Mutations in a minibinder against a rhodanese domain-containing protein from Chloroflexota

Target sequence: MYTNISPTWLSYLIANSKHFILVDIRDDIDRNINYIKSSYHIKASEITKELKQLTSCKKTKIIIYDSCNDHSPIAATILLKTGYHNISILEGGLKQWLSEQYPVETNTK

Starting binder, 82 residues: GSEESMEREASRVFEELKTPTHLPALAALYEKARELGEDGKTYLRRAGKFVKKKYGDSKRVRKFLRLIEEMIEELEEELEAQ

The two are predicted to dock like this:
Amino acid sequence: MYTNISPTWLSYLIANSKHFILVDIRDDIDRNINYIKSSYHIKASEITKELKQLTSCKKTKIIIYDSCNDHSPIAATILLKTGYHNISILEGGLKQWLSEQYPVETNTK
Amino acid sequence: GSEESMEREASRVFEELKTPTHLPALAALYEKARELGEDGKTYLRRAGKFVKKKYGDSKRVRKFLRLIEEMIEELEEELEAQ
């Protein structure tokens, strides 16, 4: 079963260099606007293939996020069925992250 | 390490939650719990009860209690990996 992770706890994990893989599952258009630091961009349709290239360890902590988590539950379920058993979804997606004023990277200049 | 020390550290985290930064008080609270091993879960539960009793019900209190749950989950994972 996948779990949810709060923006504050994810911010802690990023700030303290904890071992985890953060995945932005949005399309290219959204990724080009902004993203959470340290995230890998793997669109939901490609998630099993591309995640295997990052880690074959099924115990790895994997956190995924979408804009509002429309696709996150399905993607998380697919990863669980593939054998990854430490899957979390960013609670409230990028929308909640932004509403709580957590930082994002942007492509400027 | 008394109850007063836990209450001081919990209060610092509660104030820190007003702004998202590097979260040093949150990190310190969690590190204290890690030092306590299995007793760290009890330490965290007491911190949650303290904040709820002192500050009542609010969005920030609910955010704090959620973080306590997340810390306990992380601590359990760390203890199992040992």

All structures and binding outcomes described here are computed predictions, not experimental measurements.

The first variant carries L26I, at a helix 2 leucine that rests against target W9 and Y12. After this mutation, the binder is predicted to show a large loss in affinity. No reliable bound structure emerges, so the cause is uncertain, and the starting design remains the template.

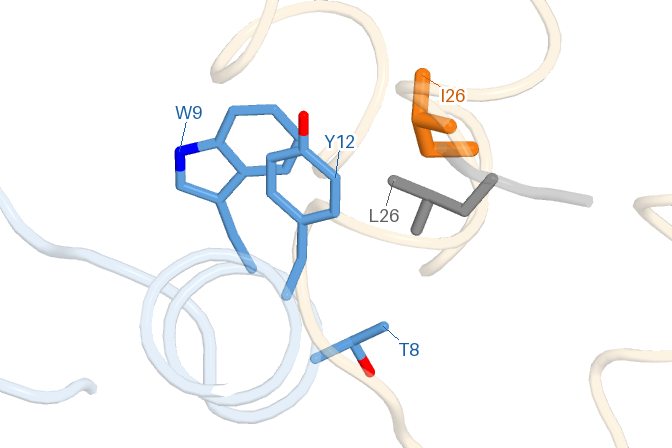
L26I overlaid on the earlier pose near T8, W9 and Y12, with the old side chain gray, the new one orange and target residues blue. In every panel, a dashed line is a polar contact in that particular model; the text follows the consensus of the predictions, so the two can differ.

Consider H22N, at a helix 2 histidine that only grazes target A15. The mutation is predicted to help binding. The asparagine makes the same marginal contact, so the contacts do not explain the gain. This variant becomes the template.

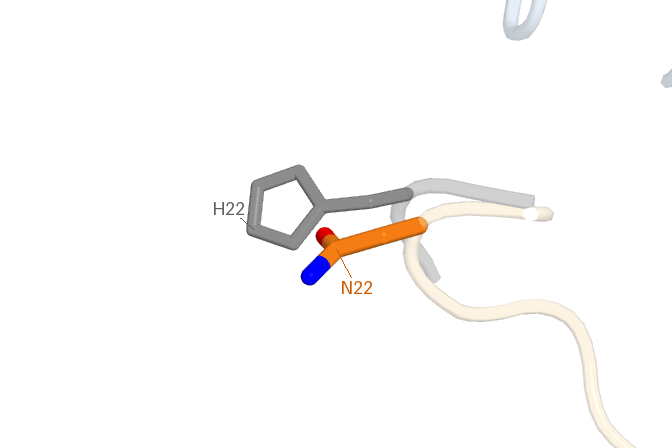
H22N, with no target residue close enough to be drawn.

In T21R/Y30M/E74D, the original loop threonine brushes target S11, Y30 contacts target W9, and E74 on helix 4 lies against W9 and forms a salt bridge with target K61. With these mutations, the modelled association seems to hold. R21 stays peripheral, M30 contacts Y12, and the shorter D74 keeps W9 but loses the bridge. Binder R34 gains a hydrogen bond to Y12, while E70 loses its packing against target S6. Gains and losses may cancel, and the template is unchanged.

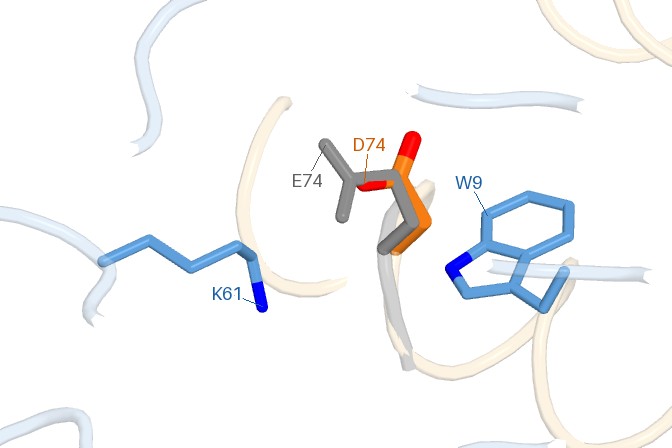
E74D with target W9 and K61.

L26I is next applied to the H22N template, where the leucine also meets target W9 and Y12. The prediction is impaired binding. I26 retains only Y12. Binder L23 and K63 lose their contacts with target T8, and binder E77 loses a hydrogen bond to target N86. Branching nearer the backbone may alter how the helix sits in this sequence context.

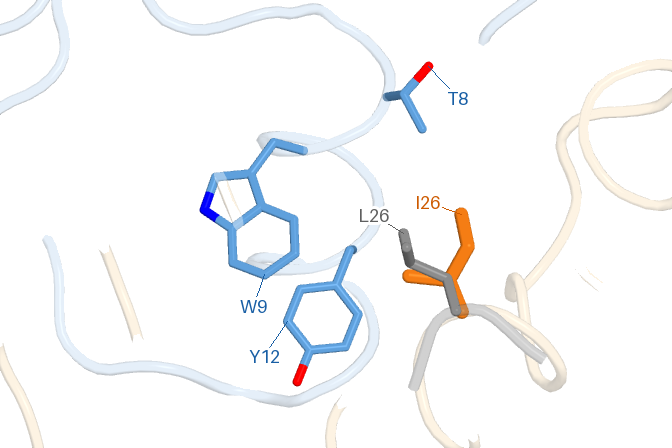
L26I with target T8, W9 and Y12.

E70Y replaces a helix 4 glutamate that contacts target S6 and W9 and hydrogen-bonds to both the side chain and backbone of S6. The variant probably binds worse, according to the prediction. Tyrosine keeps the backbone bond and reaches target I5, but the side-chain bond disappears. Binder L23, A27 and Y30 lose contact with T8, Y12 and W9, respectively, suggesting that the ring displaces helix 2.

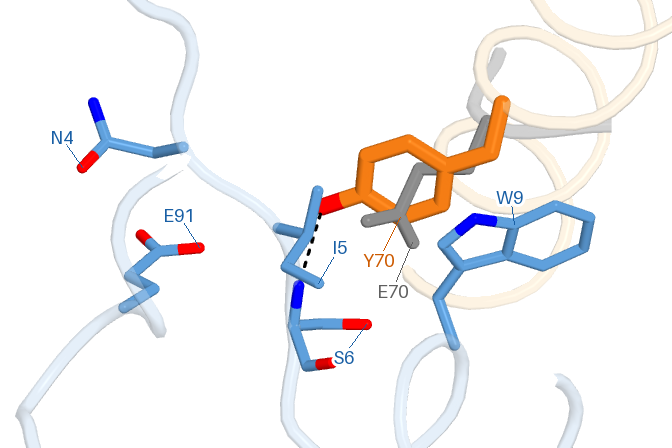
E70Y with target N4, I5, S6, W9 and E91.

E31A/E70I/E78Y changes the same S6-bonded glutamate, along with E31, which has no persistent target contact, and E78, which skims target K18. Against the template, the computed result is far worse, with no dependable binding geometry. Isoleucine cannot reproduce the glutamate's hydrogen bonds, a plausible cause, although the mutations cannot be separated.

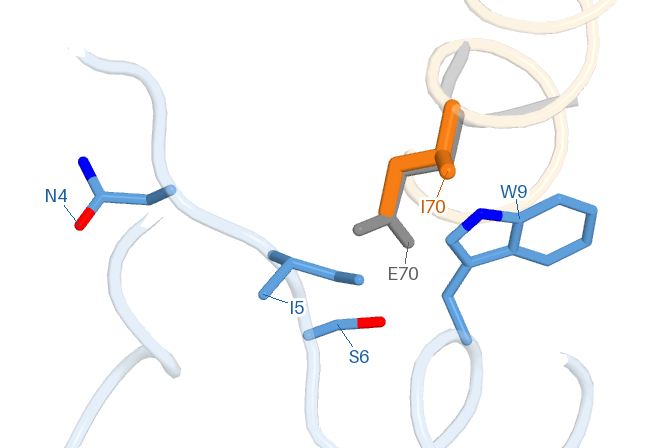
E70I overlaid on the earlier pose, with target N4, I5, S6 and W9.

A27Q enlarges a helix 2 alanine that sits against target Y12. After this mutation, the binder is expected to lose affinity relative to the template. Glutamine keeps Y12 and adds packing and a hydrogen bond with target N16. The contacts alone do not account for the loss, but a small residue may fit this spot better.

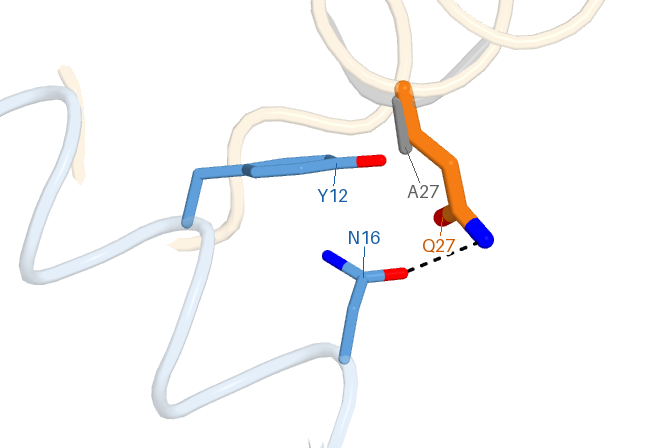
A27Q with target Y12 and N16.

P20E/L26V/E74M alters the loop proline beside target Y102, the leucine on target W9 and Y12, and the glutamate on target W9 and K61. The combination is predicted to hurt binding. E20 has no stable partner, although binder T21 now meets Y102. V26 keeps only Y12, M74 trades the K61 bridge for target L13, and binder K63 loses its bond to target T8. Reduced packing at positions 20 and 26 may outweigh the additions.

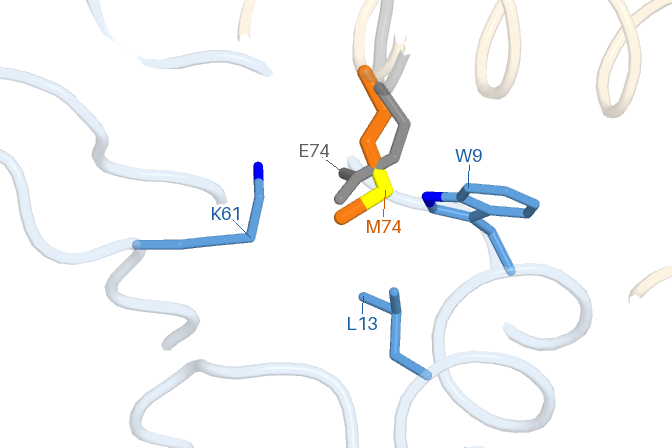
E74M with target W9, L13 and K61.

P20I/L26I/E76K again changes the proline on target Y102 and the leucine on target W9 and Y12, together with a helix 4 glutamate that has no lasting target contact. With these mutations, the modelled association seems to deteriorate sharply. I20 spreads across target E100, Q101 and Y102, and K76 remains unengaged. I26 loses W9, binder A27 loses Y12, and binder L23 and K63 lose their T8 contacts. The added loop contacts apparently cannot offset a loosened helix 2.

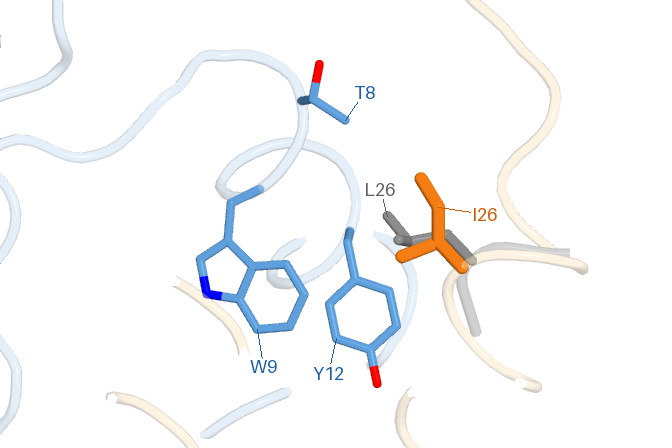
L26I with target T8, W9 and Y12.

N22F puts an aromatic ring in place of the asparagine that lightly touches target A15. The prediction is severely impaired binding, and the binder cannot be placed with confidence. Since asparagine also outperforms histidine here, the position may prefer a small polar side chain to a ring.

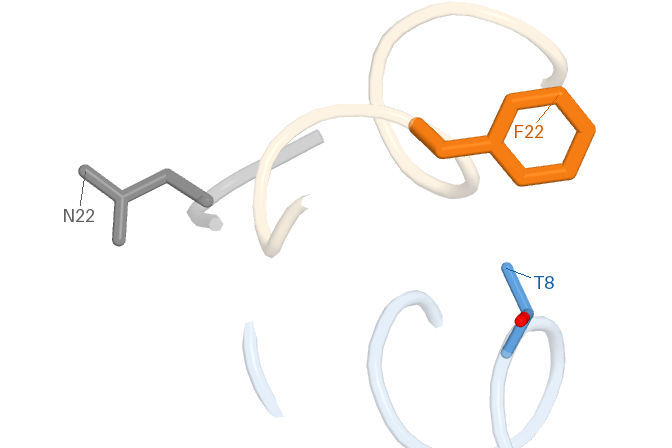
N22F overlaid on the earlier pose, with target T8.

L26F introduces a ring where leucine meets target W9 and Y12. By prediction, this variant probably binds far worse. Phenylalanine contacts both residues, so no missing partner explains the result. The space beside these aromatics may be too tight for another rigid ring.

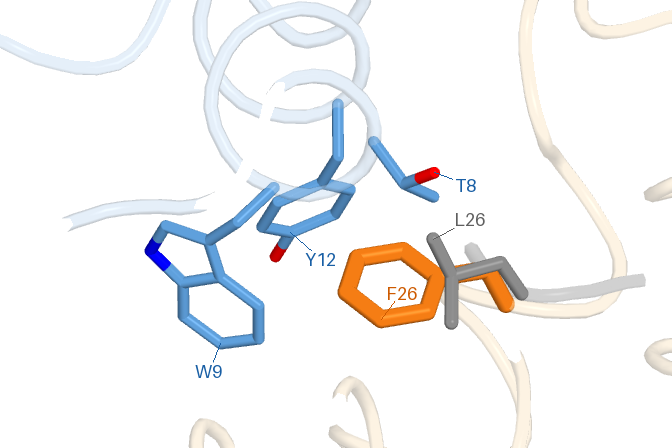
L26F with target T8, W9 and Y12.

A27K/R66A/E78Y replaces the alanine on target Y12, the glutamate near target K18, and a helix 4 arginine that hydrogen-bonds to the target N4 backbone and pairs with target E91. Relative to the template, the computed outcome is much worse. K27 reaches Y12 and target N16, but neither A66 nor Y78 engages the target consistently. Loss of the arginine's interactions and crowding at position 27 may both contribute.

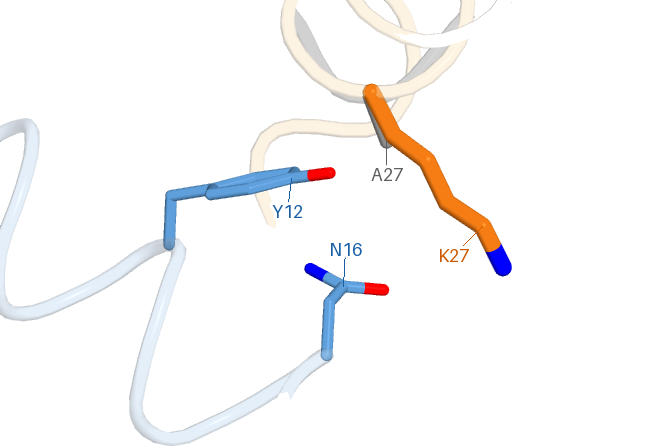
A27K with target Y12 and N16.

P20A/R66Q/M71I changes the proline on target Y102, the arginine bound to target N4 and E91, and a helix 4 methionine on target W9. After these mutations, predicted affinity falls below that of the template. A20 and I71 keep their partners, but binder L23 loses target S11. Q66 hydrogen-bonds to E91 without the charge pairing or the N4 bond, again suggesting a preference for arginine.

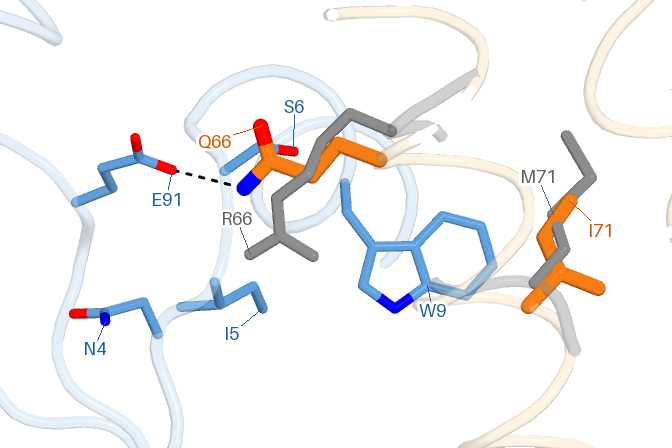
R66Q and M71I with target N4, I5, S6, W9 and E91.

Now consider L23T/L26I/E74F. In the template, L23 on helix 2 lies against target T8, S11 and Y12, L26 against W9 and Y12, and E74 against W9 while pairing with K61. The combination is predicted to help binding and becomes the template. T23 contacts Y12 and A15, I26 holds both W9 and Y12, and F74 spans W9, L13, K18 and K61. Binder K63 loses its bond to T8, which therefore seems dispensable. The phenylalanine plausibly covers a nonpolar patch that includes the lysines' aliphatic stems, while the smaller threonine may let isoleucine settle. L26I is unfavorable alone, so the gain appears to depend on one or both of its companions.

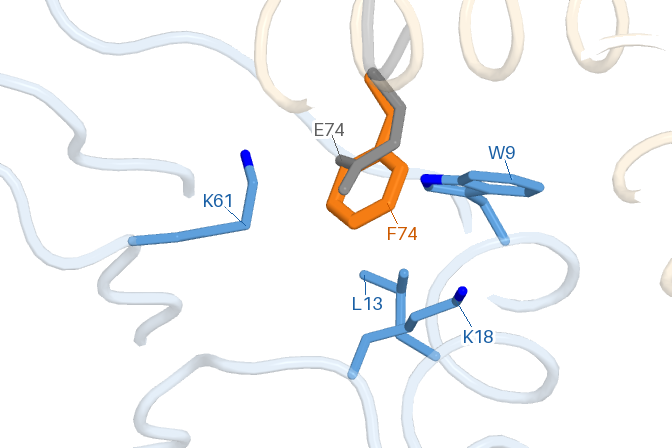
E74F with target W9, L13, K18 and K61.

L67Q/F74W/E78H alters helix 4 of this template, where L67 contacts target W9, F74 covers target W9, L13, K18 and K61, and E78 now forms a salt bridge with K18. With these mutations, the modelled association seems to deteriorate greatly, leaving no trustworthy complex. A polar group beside W9, a larger ring and removal of the acid could each contribute.

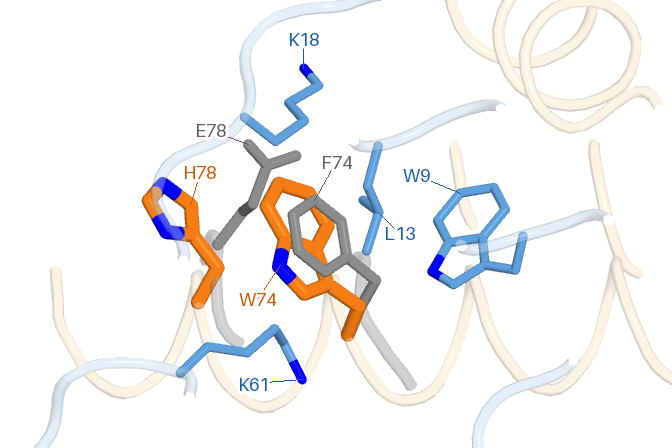
F74W and E78H overlaid on the earlier pose, with target W9, L13, K18 and K61.

E70Y is applied to the same template, in which the glutamate still hydrogen-bonds to target S6 and contacts target W9. The prediction is strongly impaired binding, without a well-defined bound arrangement. The loss in both backgrounds suggests that the glutamate's polar fit to S6 is worth more than aromatic bulk.

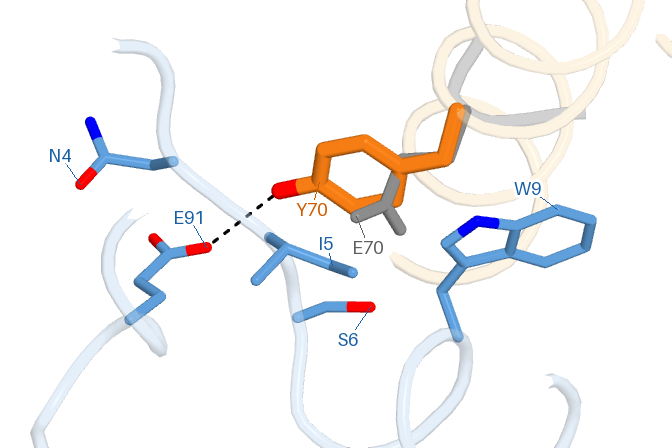
E70Y with target N4, I5, S6, W9 and E91.

The best design carries H22N/L23T/L26I/E74F. It has a confidently modelled interface and is predicted to bind far better than the starting binder.

Final sequence: GSEESMEREASRVFEELKTPTNTPAIAALYEKARELGEDGKTYLRRAGKFVKKKYGDSKRVRKFLRLIEEMIEFLEEELEAQ

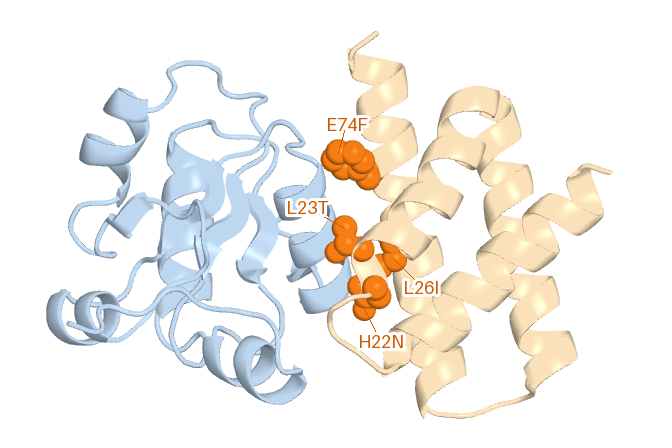
The final complex, with the target pale blue, the binder pale orange and side chains that differ from the start as orange spheres.

The predictions favor a binder that surrounds target W9 and Y12 with closely fitted, largely nonpolar side chains. Binder I26 and Y30 contact both, L67 and M71 cover W9, and the small T23 and A27 sit against Y12. F74 extends this surface to target L13, K18 and K61. Isoleucine at position 26 is favored only in the design that also has T23 and F74. At the edge, binder P20 rests on target Q101 and Y102, and the small polar N22 hydrogen-bonds to Y102.

Around this core, the predictions favor an acid at binder position 70 to hydrogen-bond with target S6, and arginine at 66 to engage the target N4 backbone and E91. The final model also pairs binder K63 with target E100, binder E77 with target K61, and binder E31 and E78 with target K18, though these pairs are not tested singly. Binder R34 lies near the like-charged K18, a possible liability. The predictions disfavor rings at positions 22, 26 and 70 and longer side chains at 27, even where the larger residue adds contacts.